Interviewer: A lysine, long and positively charged, sits on a strand in this site on a bacterial gliding motility-associated C-terminal domain-containing protein.

The target is: MKVYKGPDIFVPNAFTPNNDGRNDVLKAIPVGIKVFKYFVIYNRYGEKIFHSTNPSQGWNGNLNGRLQPNGVFVWYAEGEDVNGKLITRKGTVLLLQ

The starting 90-residue minibinder is: SNLAMLKNTVGGFIFLVGMGPTDEEVENHLKLVDIAIRAVKKSPDKTAKDIRRWYRYKRLVKEFLKALKKGKSKKAAKKIKAFYKEILAQ

In silico complex, binder last:
């Protein structure tokens, strides 16, 4: 039995946007979050390449109609738990074709 | 290329370091590095040099994590930035 460790926002370490129906879209996964605020992705140069306020929406690895090459992106996500406490997470994610 | 992916990975981590990562966030990056190493090993154009560079990077991130847990990560961050400069010159 897994123990609930409180409110959190999870993002996979890697995704494979190759249209096979598996891991094609990178989403933030909120747990115990009442108000999802945003999920943003930056490239290594600090340019914002994806932004969403809807946790059902994710990044398919495209920028300006072009699938990005294998590489690492930086993400940031934020939401509020049931008590209004701000939950902020950040990390890196690997895009693999 | 495998070198291009390493440059991208190290550059991304340096960006994350600038944001003040937690121990867990660095641990997650180490998991990412392991995924990347497995992908490089499966690459048809991999070289022994590619693999050595990736493991050297992994060691540097592990050193950074150890230092971060002790509250003294500036030296370890400088080593990663020096490694980045070295691989960018290639």
């Amino acid at each position: 039995m897994k123990v609930y460790k409180g409110p959190d926002i999870f993002v996979p370490n890697a995704f494979t946007p190759n249209n096979d129906g598996r891991n094609d879209v990178l989403k933030a996964i909120p747990v115990g979050i009442k108000v999802f605020k945003y999920f943003v992705i930056y490239n290594r140069y600090g340019e914002k390449i994806f932004h969403s306020t809807n946790p059902s929406q994710g990044w398919n690895g495209n920028l300006n109609g072009r699938l990005q090459p294998n590489g690492v992106f930086v993400w940031y996500a934020e939401g509020e738990d049931v008590n209004g406490k701000l939950i902020t997470r950040k990390g890196t994610v690997l895009l693999l074709q | 290329s495998n070198l291009a992916m390493l440059k991208n990975t190290v550059g991304g981590f340096i960006f994350l370091v600038g944001m003040g990562p937690t121990d867990e966030e660095v641990e997650n990056h180490l998991k990412l590095v392991d995924i990347a190493i497995r992908a490089v090993k499966k690459s048809p154009d991999k070289t022994a040099k590619d693999i050595r560079r990736w493991y050297r990077y992994k060691r540097l991130v592990k050193e950074f994590l150890k230092a971060l847990k002790k509250g003294k990560s500036k030296k370890a961050a400088k080593k990663i930035k020096a490694f980045y400069k070295e691989i960018l010159a290639q």

Designer: Its first two helices lie against the target's strands. All structures and binding effects here are a model's presumably reasonable guesses, not measurements.

Interviewer: Does the E25->L mutant hold the target as well as the starting design?

Designer: Binder E25, in helix 2, forms a salt bridge with target K90 and hydrogen-bonds to its backbone. The mutant is predicted to hold on far less well. Leucine rests against target K90 and G91 but can make neither polar interaction, which likely explains the loss.

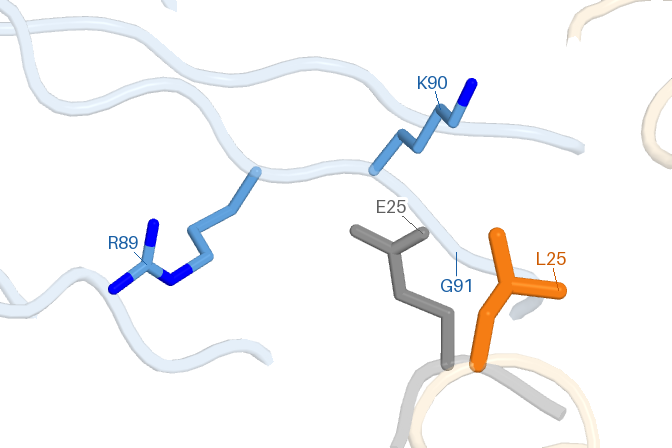
E25->L beside target R89, K90 and G91, with the old side chain gray, the new one orange and target residues blue. Only one of the repeated predictions is pictured each time, with dashes for its possible hydrogen bonds; the text follows the consensus of the predictions, so the two can differ.

Interviewer: Quick check on K31->R: gain, loss, or wash?

Designer: This helix 2 lysine only grazes target N13. The prediction is a wash. Arginine is just as peripheral and keeps the charge, so the starting design remains the current lead.

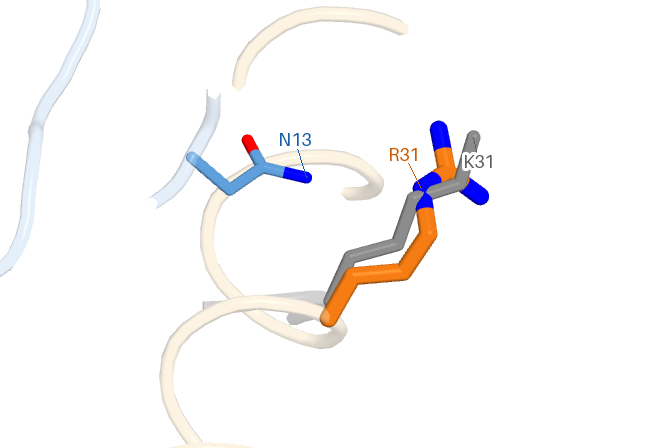
K31->R near target N13.

Interviewer: Is the mutant with T9->E, M19->Y and H29->Q an improvement?

Designer: In helix 1, T9 touches target V72, and M19 target Y76 and K90; H29 in helix 2 hydrogen-bonds to target T92. It's a large predicted step backward. No reliable pose emerges, so contacts cannot assign the blame.

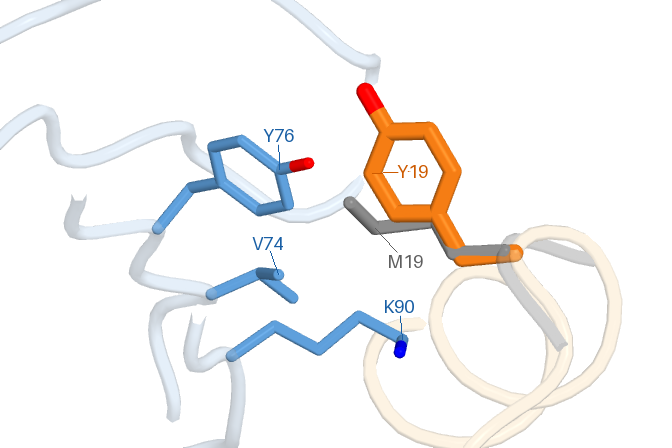
M19->Y, overlaid on the earlier design's pose, with target V74, Y76 and K90.

Interviewer: Do G20->I, P21->Y and A36->V strengthen binding?

Designer: In the binder's loop, G20 makes a backbone hydrogen bond to target K90, which P21 brushes; A36 in helix 2 skims target L94. Predicted binding gets much weaker. I20 keeps its bond, Y21 finds no steady partner and V36 meets L94. Binder E25 loses its bond to K90's backbone, perhaps because replacing glycine and proline reshapes the loop.

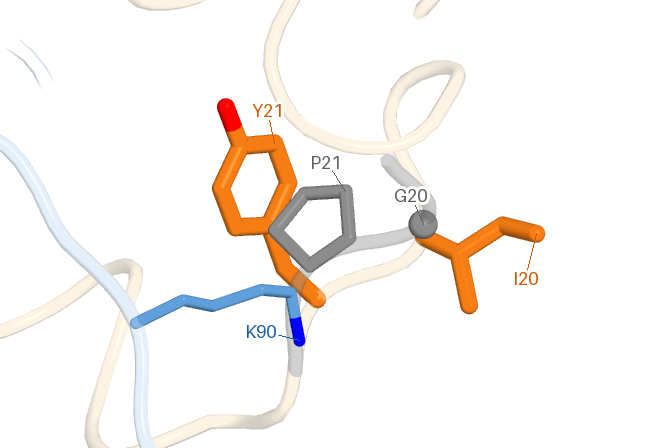
G20->I and P21->Y near target K90.

Interviewer: Does the G12->A mutant hold on as well as before?

Designer: G12, in helix 1, scarcely reaches target R44, V72, V74 and T92. Yes, and even better, the prediction says. The added methyl settles against V72, probably filling a small gap, and alanine also favors a helix. Although binder A39 leaves target L96, this becomes the current lead.

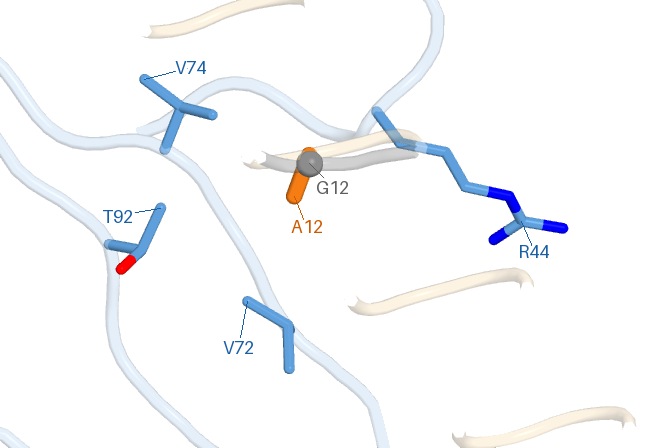
G12->A among target R44, V72, V74 and T92.

Interviewer: L32->F: gain, loss, or wash?

Designer: L32, in helix 2, lies against target V72, T92, V93 and L94. A large predicted loss. Phenylalanine keeps all but T92, while binder N8 and T9 lose contacts with target V72. The rigid ring may nudge helix 1 out of place.

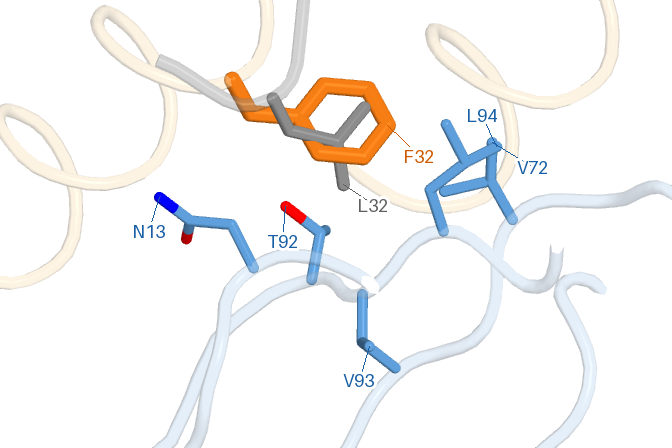
L32->F with target V72, T92, V93 and L94.

Interviewer: Does A36->M improve on the current lead?

Designer: A36 hardly reaches target L94. The mutant is computed to be on par. Methionine does contact L94, but binder I35 lets go of it, possibly an even trade. Alanine stays.

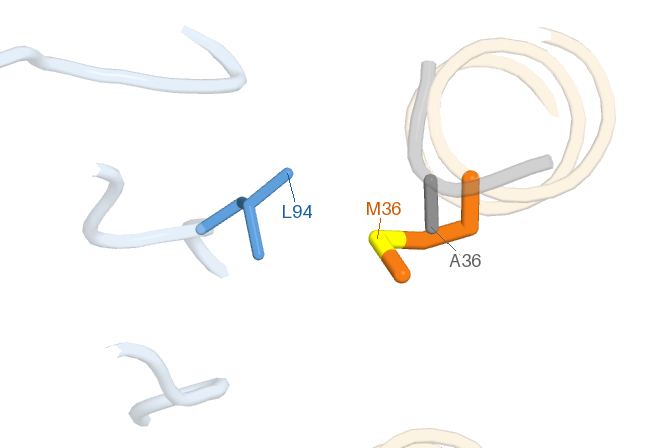
A36->M beside target L94.

Interviewer: Do T9->I, P21->L and E25->Y strengthen binding?

Designer: T9 sits on target V72, P21 brushes target K90, and E25 pairs with that lysine. Modelled binding gets far weaker, with no dependable pose. Removing the salt bridge plausibly contributes, though the mutations aren't separated.

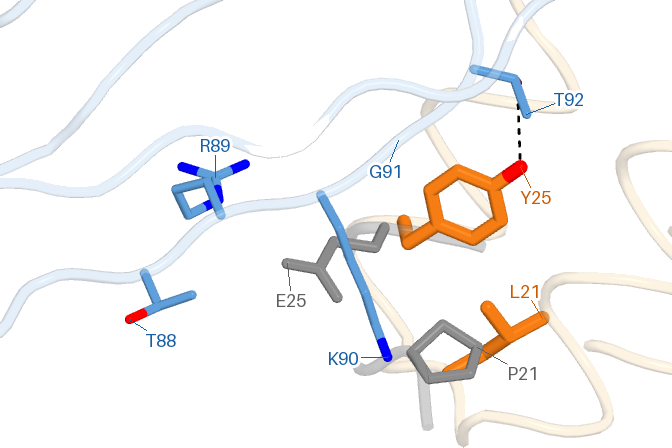
E25->Y and P21->L along target T88 to T92.

Interviewer: With F15->Y, L16->M and L32->M, does the binder hold on as well?

Designer: In helix 1, F15 covers target Y42, G46 and V74, and L16 target K90, G91 and T92; L32 occupies the patch around target V93. The predicted hold is far worse. Y15 retains only V74 and M16 loses T92, while M32 adds target N13. Thinner packing along helix 1 may be responsible.

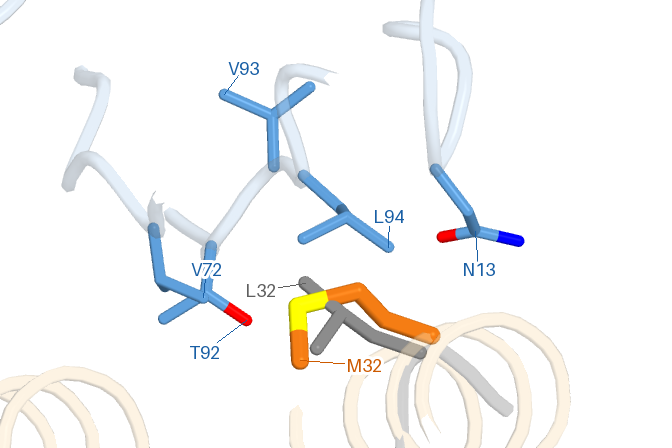
L32->M with target N13, V72 and T92 to L94.

Interviewer: Gain, loss, or wash for L32->H?

Designer: The leucine meets target V72 and T92 to L94, a largely nonpolar surface. A predicted loss. Histidine hydrogen-bonds to target N13 and T92 but gives up V72 and L94. Those bonds may not repay burying a polar ring.

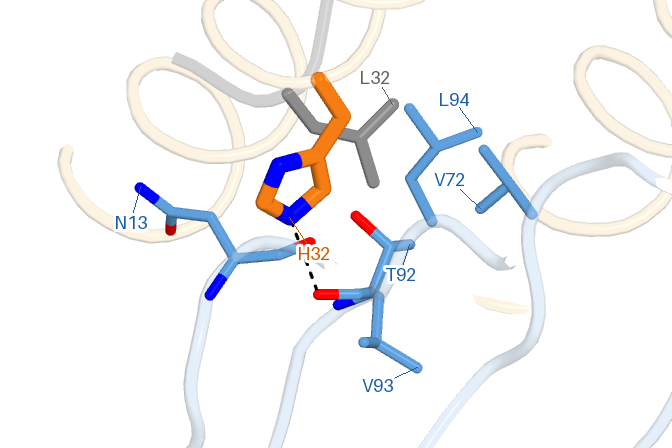
L32->H among target N13, V72, T92 and L94.

Interviewer: Is E25->V an improvement?

Designer: The glutamate engages both the charge and the backbone of target K90. It's a step backward in the prediction. Valine still touches K90, but as with leucine, nonpolar contact seems a poor substitute.

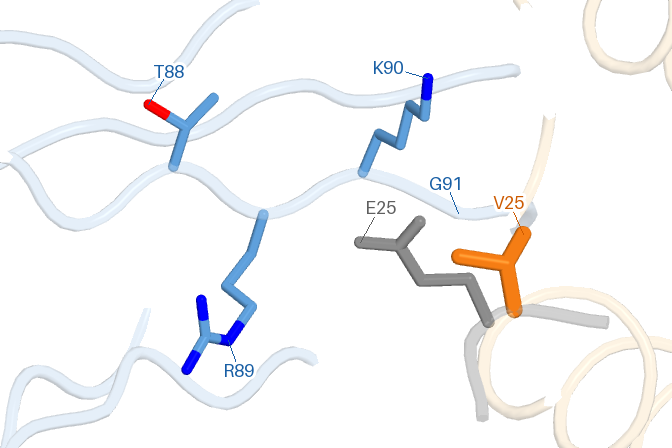
E25->V beside target T88 to G91.

Interviewer: Do N8->F, L16->V and N28->F strengthen binding?

Designer: In the current lead, helix 1's N8 touches target R44 and G71 and bonds to V72's backbone. L16 lies along target K90 to T92, and helix 2's N28 grazes target N13. Binding is expected to be much weaker. The pose is too uncertain to show why.

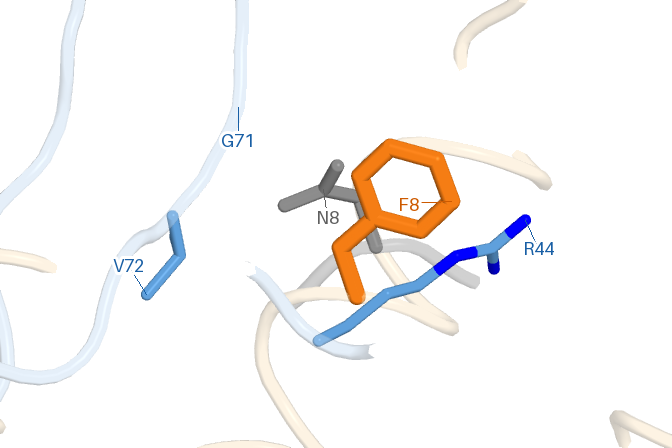
N8->F near target R44, G71 and V72.

Interviewer: Does the H29->F mutant hold on as well as before?

Designer: H29 rests on target T92 and hydrogen-bonds to it. The mutant is predicted to hold far less well, and it cannot be placed reliably. Phenylalanine's ring lacks histidine's nitrogens, suggesting that the hydrogen bond matters.

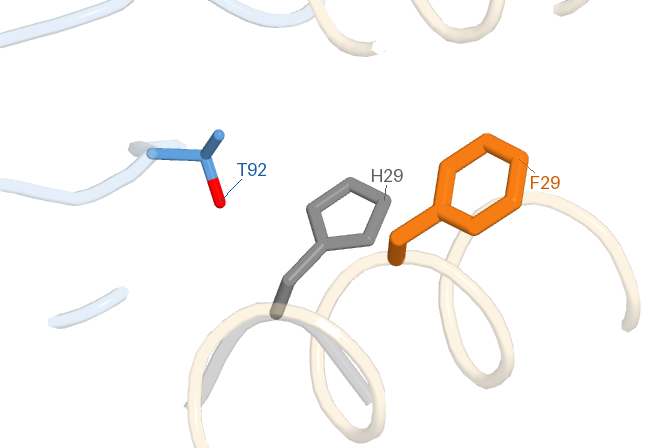
H29->F beside target T92.

Interviewer: A12->E, L16->R and E25->D: gain, loss, or wash?

Designer: A12 contacts target V72, L16 the target's K90 to T92 stretch, and E25 that same lysine. A large computed loss, without a trustworthy pose. Charges in snug positions and a shorter acid could each hurt.

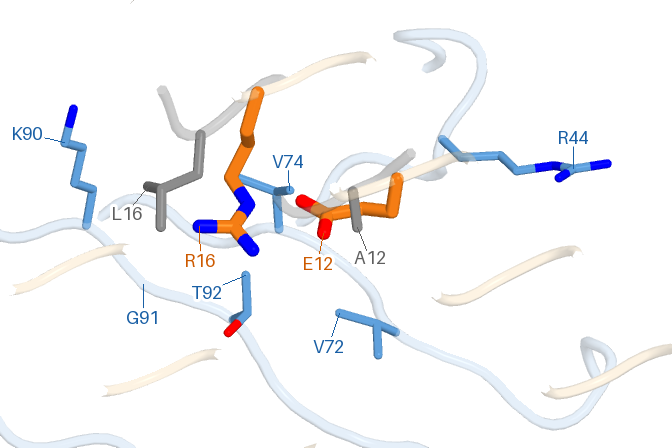
A12->E and L16->R with target R44, V72, V74 and K90 to T92.

Interviewer: Do A12->I, P21->M and L32->N improve on the current lead?

Designer: A12 and L32 share target V72, L32 also covers target T92 to L94, and P21 skims target K90. It's a big modelled step backward. I12 reaches target R44, V72 and V74, N32 bonds to target T92, and M21 has no lasting contact. Binder F15 loses its partners, perhaps crowded out by isoleucine.

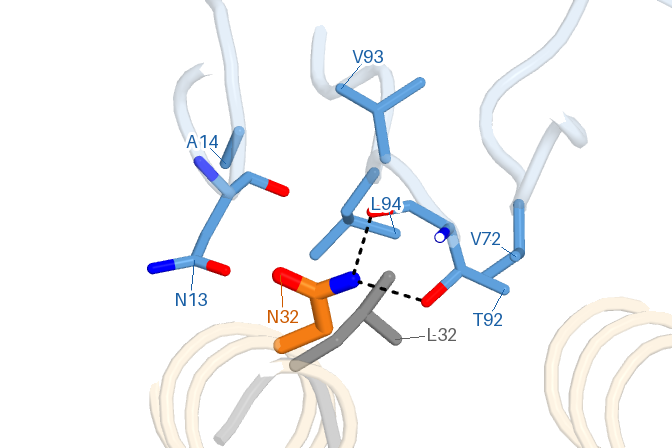
L32->N with target N13, A14, V72 and T92 to L94.

Interviewer: Do L16->F, M19->L and L32->P strengthen binding?

Designer: L16 follows target K90 to T92, M19 touches target Y76 and K90, and L32 spans target V72 and T92 to L94. Yes, predicted binding strengthens, making this the current lead. F16 adds target V74, L19 keeps methionine's partners, and P32 touches only target N13. Binder N8 shifts its hydrogen bonding to target R44 and N70's backbone. The broader ring may help, but no mutation earns the credit alone.

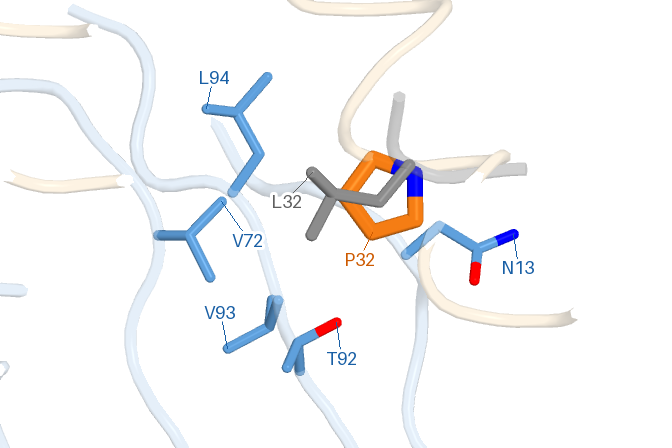
L32->P near target N13, V72 and T92 to L94.

Interviewer: Does the P32->K mutant hold on as well?

Designer: The proline leans on target N13. Yes, about as well, by prediction. Lysine bonds to target N13 and T92's backbone and reaches V93 and L94, but binder K31 and I35 lose contacts, perhaps cancelling the benefit. Proline stays.

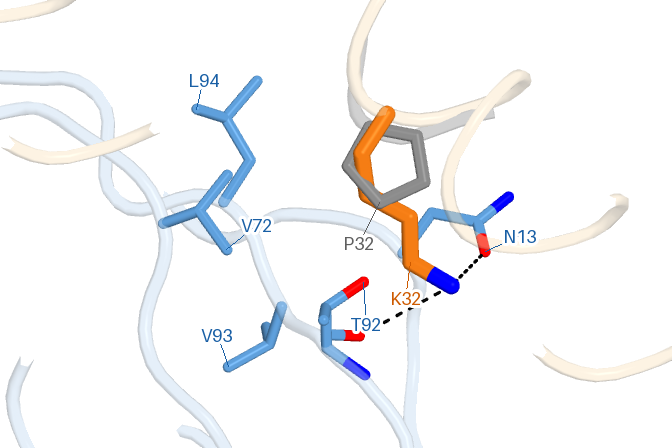
P32->K with target N13, T92, V93 and L94.

Interviewer: G11->T, F15->V and Y84->D: gain, loss, or wash?

Designer: G11 in helix 1 grazes target R44, Y84 in helix 4 hydrogen-bonds to it, and F15 covers target Y42, G46 and V74. A large predicted loss. T11 and V15 touch R44, but V15 misses Y42, and neither D84 nor binder N8 bonds to R44. Lost aromatic packing and lost hydrogen bonds may both contribute.

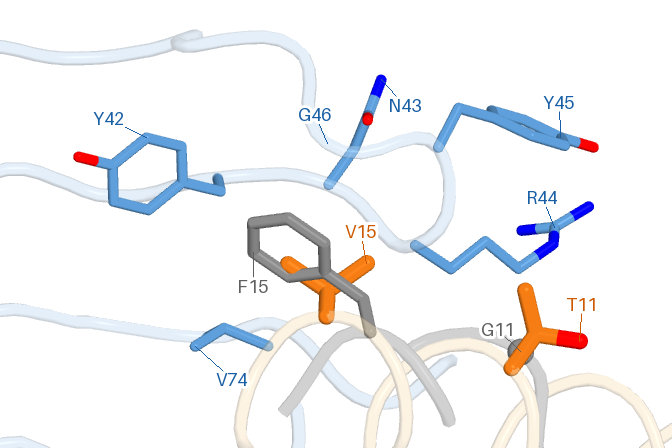
F15->V and G11->T near target Y42, R44, G46 and V74.

Interviewer: Which design comes out best overall?

Designer: The one carrying G12->A, L16->F, M19->L and L32->P. It is predicted to bind far better than the start, with a confidently modelled interface.

Its sequence is: SNLAMLKNTVGAFIFFVGLGPTDEEVENHLKPVDIAIRAVKKSPDKTAKDIRRWYRYKRLVKEFLKALKKGKSKKAAKKIKAFYKEILAQ

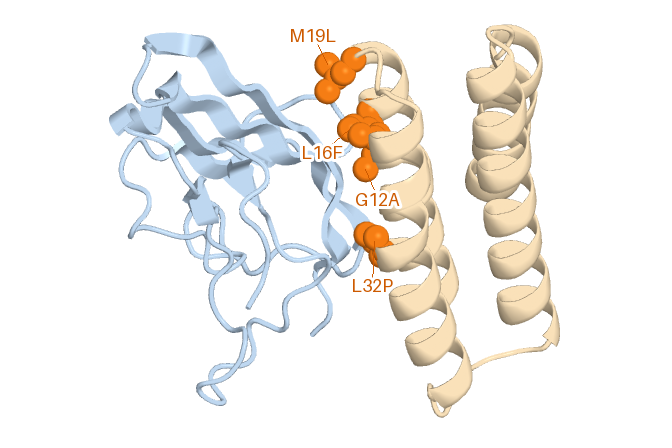
The final complex, with the target pale blue, the binder pale orange and side chains that differ from the start as orange spheres.

Interviewer: What does this target want from a binder?

Designer: The predictions favor nonpolar packing beside polar anchors: glutamate at binder position 25 for target K90, and histidine at 29 for target T92. Alanine at 12 suits target V72 better than glycine does. On evidence from combined mutations only, they also favor phenylalanines at 15 and 16 around target V74, leucine at 19 against target Y76, and hydrogen-bonding side chains at 8 and 84 for target R44.

Position 32 accepts proline or lysine in the final design, and the swaps at 31 and 36 matter little. The predictions argue against nonpolar replacements for the anchors, aromatic rings at 32 and, more tentatively, bulk at 12 or charge at 12 and 16.